Residue Replacements in a Nanobody Designed Against a Desertifilum WGR Domain

The target was a WGR domain-containing protein from an unclassified Desertifilum, possibly a single domain of it: MSLPQPTHSLKMLRQPSEQPRTFYSIYQSGNAIEIRSGCNDYKELRLISSCFSYEQACELAQNLANVKQMPVQDWVE

The starting nanobody, numbered sequentially along its chain, was: EVQLVESGGGLVQAGGSLRLSCVASGIITDSSRFAWYRQPPGNERDWVATINRGNTYYADSVKGRFTVSRDNAKNTLYLQMNSLEPEDTATYYCWDNDRRIWGQGTLVTVSS

Predicted starting complex, target first:
């Protein structure tokens, strides 16, 4: 519900008349916390979290960046 | 090389307004992504706002009170801060996302 779900390989009850929402994923690379649109398998990035709000993604990314002592790199759009 | 220099910080009473500037020494473009962050005394850095092209985004804590803008002719980013609260007290930093550089910061103190 708060996280994107796969569209296949799992049993899902489709909610009526809702469109998929844009979502954002937070990854860790070797030297940065990255924000990207959607969720993809990037070979050199580790997926940490996903959310439906860009603003939430920015806040979560900075919180993680503080813990890891890394900058946030924003690739949205 | 590009440097970012913030200015406009100072002491202001709660309810007041302040405009911060961030001047870039190199060429910036409409496609550049810039952000404002702040670090309250004794605390960690928090995200405040982002501008990318014509799109602006704000942390919930500042939404409706702060406005980010840019003037490409002056290589300057602005943060207009209205209805300031003591919790807005922090050093404010400008961040160039593409070049991964920070400004030196400008201190904003909001008194009760």
């Amino acid at each position: 519900m708060s996280l994107p779900q796969p569209t296949h390989s799992l049993k899902m009850l489709r909610q009526p008349s809702e469109q998929p929402r844009t979502f954002y994923s937070i990854y860790q690379s070797g030297n940065a916390i990255e924000i990207r649109s959607g969720c993809n398998d990037y070979k050199e990035l580790r997926l940490i979290s996903s959310c439906f709000s860009y603003e939430q993604a920015c806040e979560l990314a900075q919180n993680l960046a503080n813990v890891k002592q890394m900058p946030v790199q924003d690739w949205v759009e | 090389e590009v440097q970012l220099v913030e200015s406009g910080g100072g002491l202001v009473q709660a309810g007041g307004s302040l405009r911060l500037s961030c001047v870039a020494s190199g060429i910036i473009t409409d496609s550049s992504r810039f952000a404002w962050y702040r670090q309250p005394p004794g605390n960690e850095r928090d995200w405040v706002a982002t501008i990318n092209r014509g799109n602006t985004y704000y942390a919930d804590s500042v939404k409706g009170r702060f406005t980010v803008s840019r003037d490409n002719a002056k290589n300057t980013l602005y943060l207009q801060m209205n209805s300031l609260e003591p919790e807005d007290t922090a050093t404010y930093y400008c961040w160039d996302n593409d070049r991964r550089i920070w400004g030196q910061g400008t201190l904003v103190t909001v008194s009760s």

All structures and effects were computed rather than measured, and each outcome came from comparing the scores of predicted interfaces.

1. N97Q, in CDR3, scored far below the starting design, which was the incumbent, or best design so far. The binder's Asn97 had packed against target Gln73 and Asp74, hydrogen-bonding through its own backbone to the first and to the backbone of the second. With glutamine, no reliable binding pose was predicted. The amide was retained but sat one methylene farther out, which suggested that a close fit against this target strand left little room for extra length.

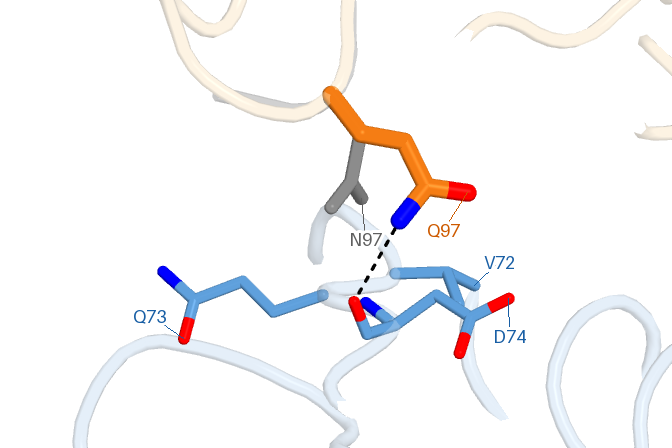
N97Q is shown beside target Val72, Gln73 and Asp74, with the old side chain in gray, the new one in orange and target residues in blue. In every panel, a dashed line is a polar contact in that particular model; some don't hold up in repeat predictions, and the text doesn't count them.

2. The predicted effect of N52M, in CDR2, was strongly negative. The binder's Asn52 had only grazed Val76 and Glu77 at the target's C-terminus, yet the methionine variant could not be placed with confidence. Such faint contacts did not explain the loss, although asparagine may have helped to shape the loop.

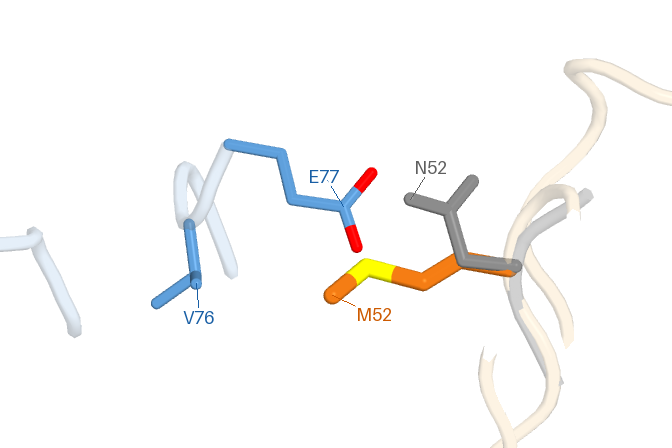
N52M is overlaid on the incumbent's pose near target Val76 and Glu77.

3. R53K, also in CDR2, scored about level with the incumbent and was not carried forward. The binder's Arg53 had formed a salt bridge with target Glu77, whereas lysine kept the positive charge but made no lasting contact. The bridge therefore appeared to contribute little, as often happens with ion pairs at a flexible chain end.

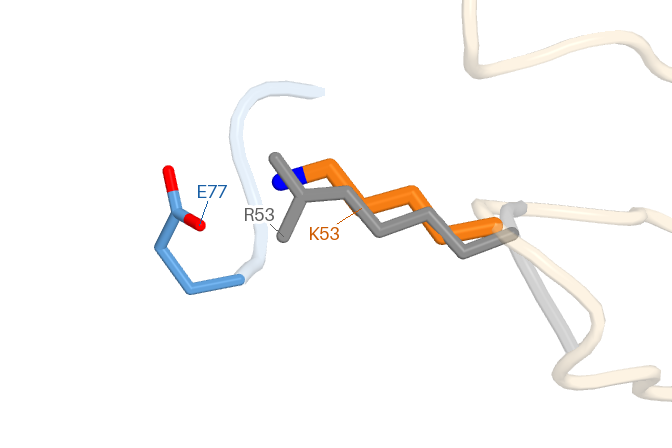
R53K is shown with target Glu77.

4. R33F, in CDR1, had a large negative predicted effect. The binder's Arg33 had packed against target Asp74 and formed a salt bridge with it, while hydrogen-bonding to target Tyr54 and the backbone of Val76. Phenylalanine gave no dependable model of the complex. Its ring had neither a charge nor a hydrogen-bond donor, so it probably left these polar groups without a partner.

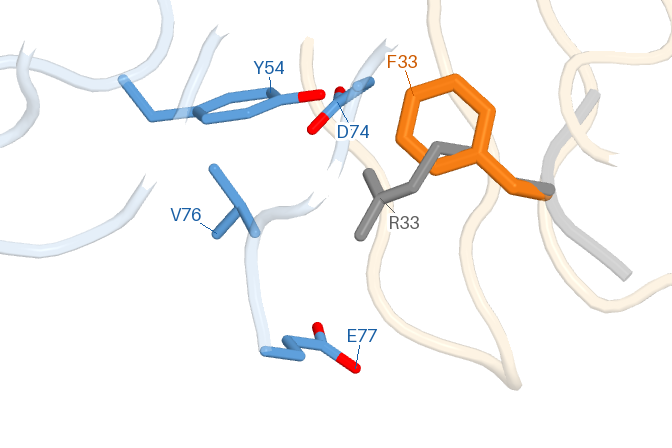
R33F is overlaid on the incumbent's pose among target Tyr54, Asp74, Val76 and Glu77.

5. With R33M, the variant scored well below the incumbent. Methionine resembled arginine in being long and flexible, but it could not reproduce the salt bridge to target Asp74 or the hydrogen bonds, and the pose became uncertain. Reach and packing alone seemed insufficient at a site built around a carboxylate and a backbone carbonyl.

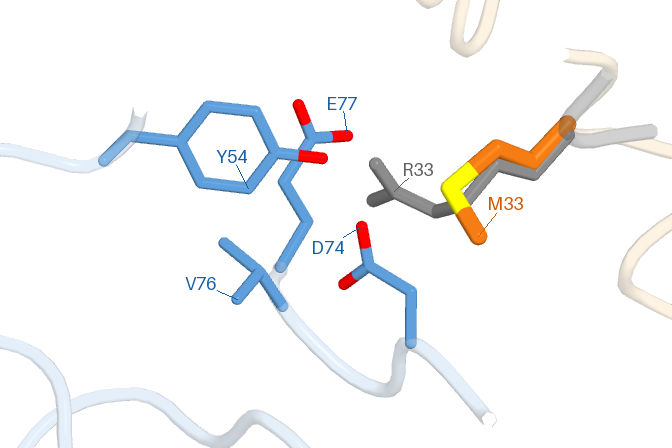
R33M is overlaid on the incumbent's pose among target Tyr54, Asp74, Val76 and Glu77.

6. Y57F, in CDR2, scored far below the incumbent. The binder's Tyr57 had rested against Tyr54 on the target helix. Phenylalanine preserved the ring and removed only the hydroxyl, yet no convincing pose remained. The hydroxyl apparently mattered, although the packing contact did not reveal why.

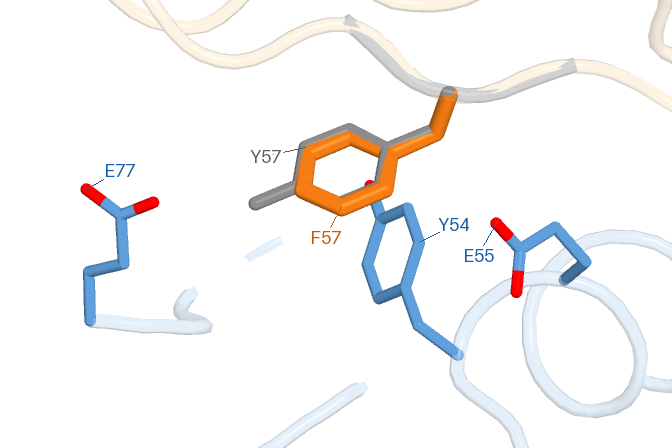
Y57F is overlaid on the incumbent's pose near target Tyr54, Glu55 and Glu77.

7. For Y57T, the predicted effect was sharply negative. Threonine offered a hydroxyl on a short, branched side chain, probably unable to cover target Tyr54 as the ring had, and the binder's placement was again unresolved. Together with the phenylalanine variant, this suggested that the position needed both the ring and the polar tip of tyrosine.

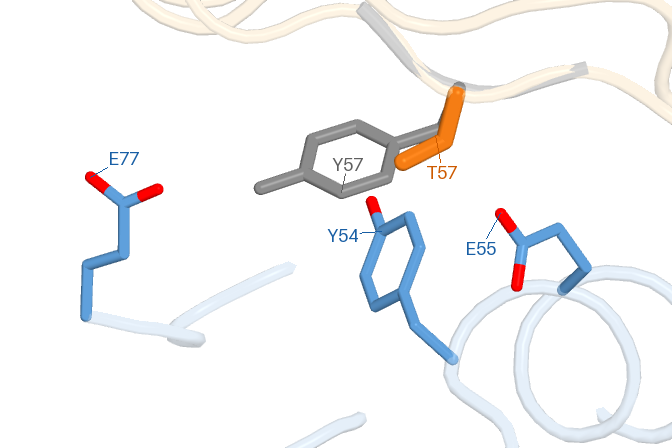
Y57T is overlaid on the incumbent's pose near target Tyr54, Glu55 and Glu77.

8. R100N, in CDR3, scored below the incumbent by a wide margin. The binder's Arg100 had lain against target Gln73 and hydrogen-bonded to it, whereas the asparagine variant yielded no trustworthy pose. Asparagine could also donate hydrogen bonds, but it was neutral and much shorter, and may have been unable to span the gap.

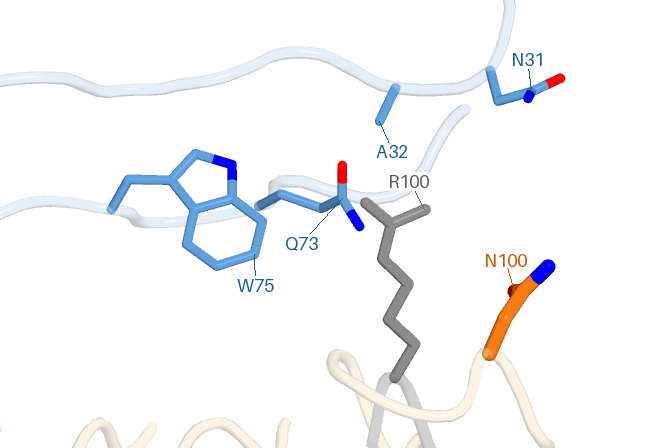
R100N is shown with target Asn31, Ala32, Gln73 and Trp75.

9. The predicted effect of N52D was large and negative. Aspartate nearly matched the shape of the binder's Asn52, which lightly brushed target Val76 and Glu77, but the complex could no longer be modelled reliably. Repulsion from Glu77 was possible. Since neutral methionine had also fared badly, loss of the asparagine amide was the simpler shared explanation.

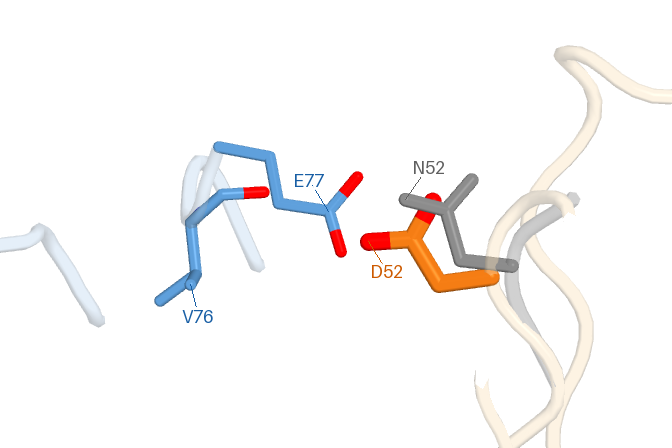
N52D is overlaid on the incumbent's pose near target Val76 and Glu77.

10. Y58N, in CDR2, scored far below the incumbent. The binder's Tyr58 had made only marginal contact with target Glu55, but with asparagine the prediction settled on no clear pose. The interface contacts did not account for this. The large aromatic side chain may instead have supported the nanobody's own structure beside the binding surface.

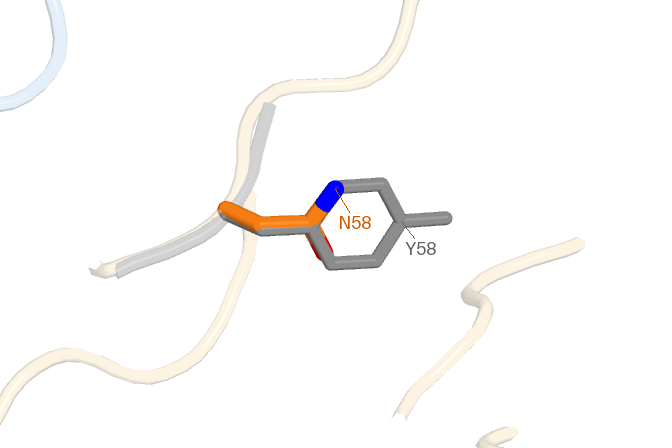
Y58N is overlaid on the incumbent's pose, with no target residue close enough to be drawn.

11. R100Y had a strongly negative predicted effect. The packing and hydrogen bond between the binder's Arg100 and target Gln73 gave way to an uncertain arrangement of the two chains. Tyrosine was longer than asparagine and could also hydrogen-bond, but it was rigid and uncharged. The two replacements together pointed to a need for arginine's flexible reach, its charged tip, or both.

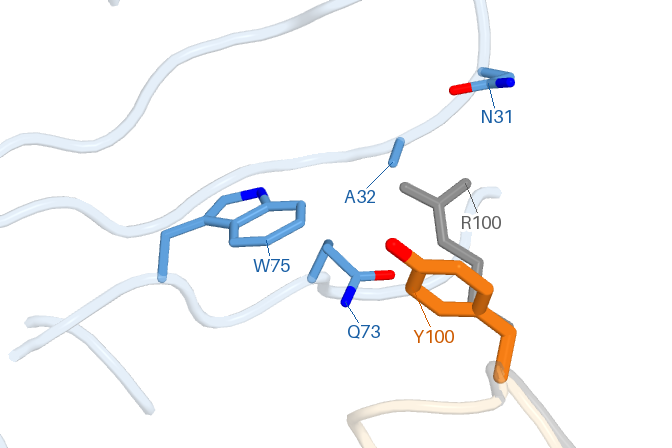
R100Y is overlaid on the incumbent's pose near target Asn31, Ala32, Gln73 and Trp75.

12. The N97Y variant scored well below the incumbent. A bulky ring now stood where the binder's Asn97 had fitted against target Gln73 and Asp74, and no credible pose emerged. As with glutamine, the likely difficulty was that a larger side chain disturbed the close approach required for hydrogen bonding to the target backbone.

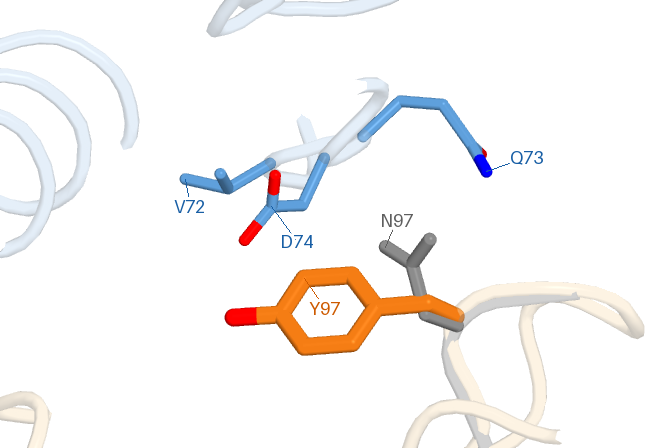
N97Y is overlaid on the incumbent's pose near target Val72, Gln73 and Asp74.

13. For D98K, in CDR3, the predicted effect was heavily negative. The binder's Asp98 had scarcely met target Gln73, yet the lysine variant lacked a well-defined pose. That slight contact offered no explanation. Reversing the charge so near the binder's Arg99 and Arg100 may have unsettled the loop that presented Asn97 to the target.

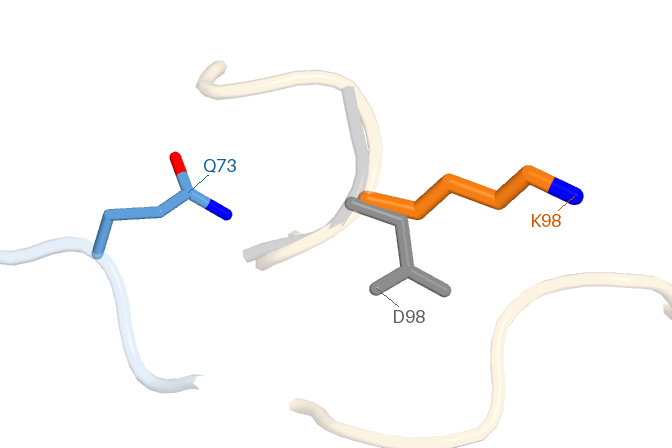
D98K is overlaid on the incumbent's pose near target Gln73.

14. R33K scored far above the incumbent and took its place. The binder's Lys33 retained arginine's packing and salt bridge with target Asp74, as well as the hydrogen bond to the Val76 backbone, but gave up the hydrogen bond to target Tyr54. Set beside the phenylalanine and methionine variants, this implied that a positively charged donor was the essential feature.

Contacts also shifted elsewhere. The binder's Tyr57 gained packing against target Glu55, and its Asp60 formed a backbone hydrogen bond to target Glu59, although this brought two negative charges close together. Meanwhile, the binder's Trp95 lost its packing on target Pro71, and its Asn97 lost both the backbone hydrogen bond to Gln73 and the packing on Asp74. The smaller tip of lysine may have let the nanobody settle toward the target helix, but no single contact could be credited with the gain.

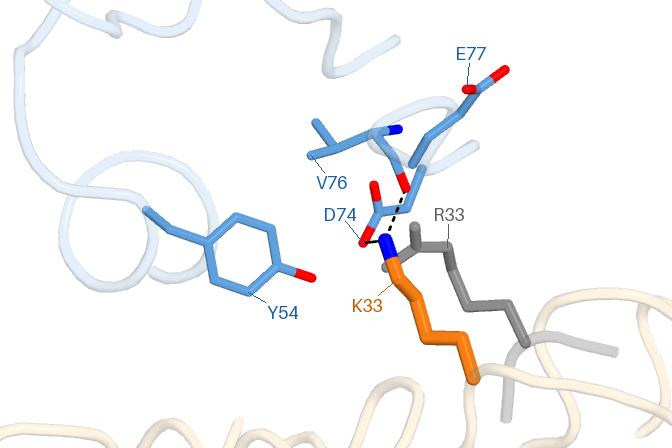
R33K is shown among target Tyr54, Asp74, Val76 and Glu77.

15. Y58I, made on the Lys33 design, scored far below this new incumbent. Isoleucine skimmed target Glu55 just as the binder's Tyr58 had, so the contacts left the decline unexplained. With both a polar and an aliphatic replacement disfavored, the tyrosine ring seemed to have a structural role that hydrophobicity alone could not fill.

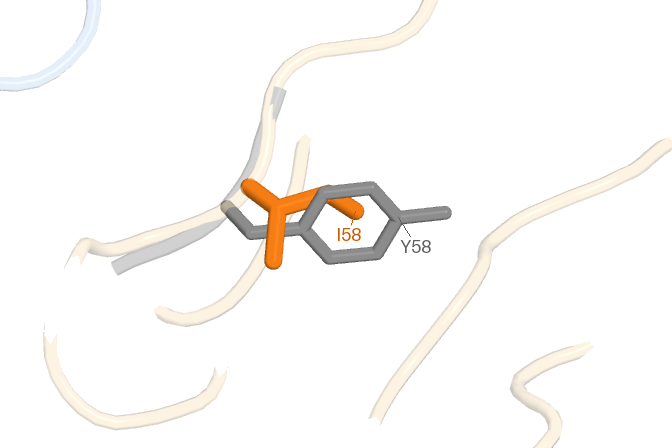
Y58I is shown with no target residue close enough to be drawn.

16. N97K produced a large negative predicted effect. In the incumbent, the binder's Asn97 still hydrogen-bonded to the backbone of target Asp74, but with lysine the pose could not be established. A positive charge near that aspartate might have seemed complementary, yet the binder's Lys33 already provided one. Like glutamine and tyrosine, lysine was probably too large for a position suited to a short amide.

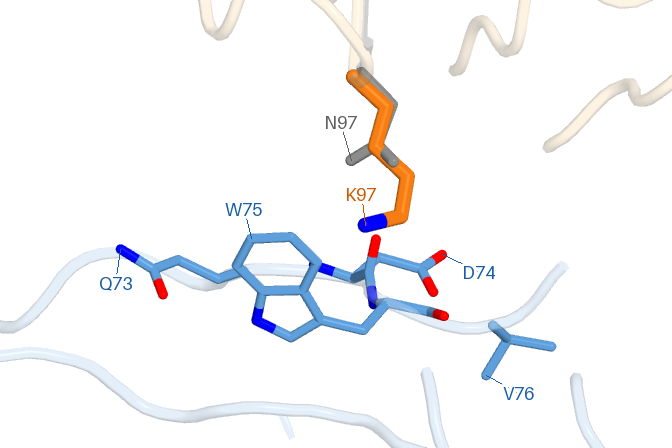
N97K is overlaid on the incumbent's pose near target Gln73, Asp74, Trp75 and Val76.

17. With N52G, the design scored well below the incumbent. Removing the side chain that had grazed target Val76 and Glu77 left no reliable pose. Glycine added neither bulk nor charge, so crowding and repulsion could not explain all the results at this position. They were more consistent with the binder's Asn52 holding CDR2 in shape, although this remained an inference.

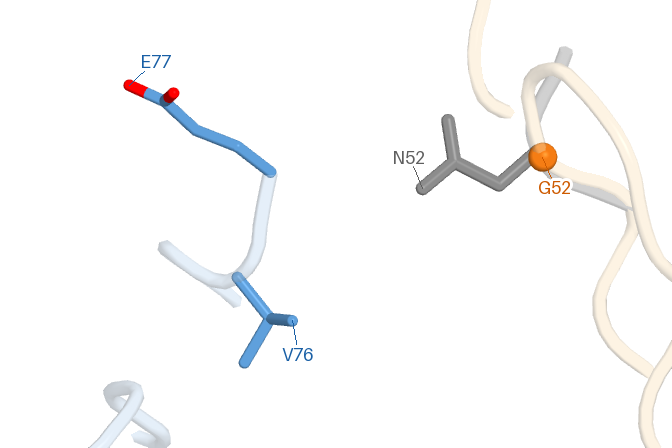
N52G is overlaid on the incumbent's pose near target Val76 and Glu77.

18. T29H, in CDR1, scored clearly above the incumbent and was carried forward. Neither the binder's Thr29 nor the histidine that replaced it made a persistent contact with the target, so direct interactions did not explain the improvement. An indirect effect on the loop leading to the binder's Lys33 was one possibility.

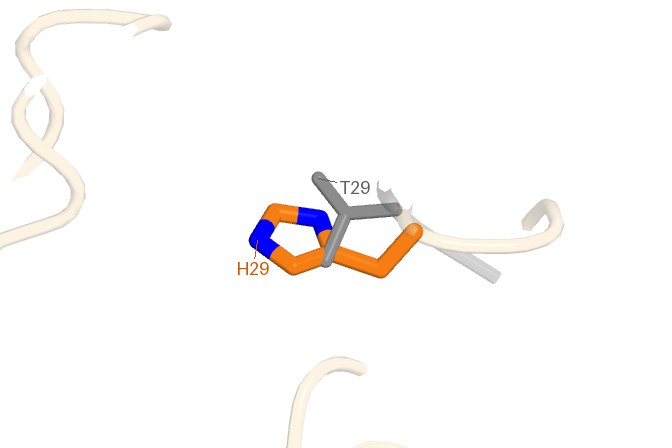
T29H is shown with no target residue close enough to be drawn.

The best design overall carried T29H/R33K, scored far above the starting nanobody and had a confidently predicted interface. Its sequence was: EVQLVESGGGLVQAGGSLRLSCVASGIIHDSSKFAWYRQPPGNERDWVATINRGNTYYADSVKGRFTVSRDNAKNTLYLQMNSLEPEDTATYYCWDNDRRIWGQGTLVTVSS

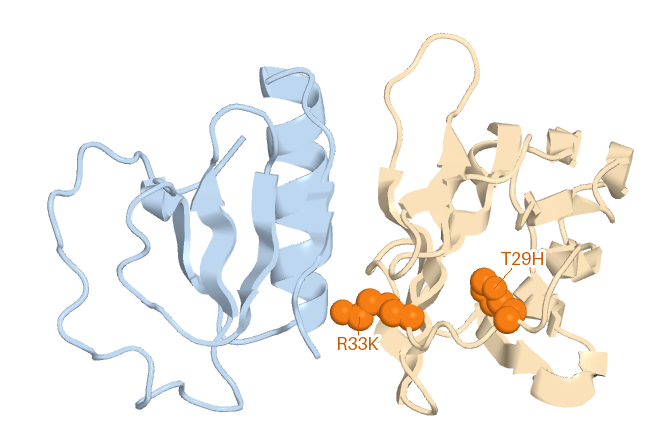
The whole final complex is shown with the target in pale blue, the binder in pale orange and the side chains that differ from the start as orange spheres.

The predictions favored a binder that engaged two parts of this target. Along the target's C-terminal strand and tail, they called for a positively charged donor at binder position 33, with lysine preferred to arginine, to pair with Asp74 and hydrogen-bond to the Val76 backbone. They also favored the short amide of binder Asn97 against the Asp74 backbone, and the long side chain of binder Arg100, which finally packed on Gln73 and Trp75. A salt bridge to target Glu77 appeared dispensable.

On the target helix, the modelled interface relied largely on aromatic side chains. Binder Tyr57 covered Tyr54 and Glu55, binder Trp47 lay across Glu55, Cys58 and Glu59, and binder Tyr37 packed on Gln62. Around them, binder Lys63 formed a salt bridge with Glu55, and the backbones of binder Arg45, Tyr58 and Asp60 hydrogen-bonded to Asn66, Glu55 and Glu59, respectively. Of these binder positions, only 57 and 58 were varied, and both favored tyrosine.

The predictions argued against hydrophobic side chains at binder position 33, larger ones at 97, and the loss of either ring or hydroxyl at 57 or of arginine at 100. They also favored keeping the binder's Asn52, Tyr58 and Asp98, whose side chains made little contact with the target but tolerated none of the replacements tried.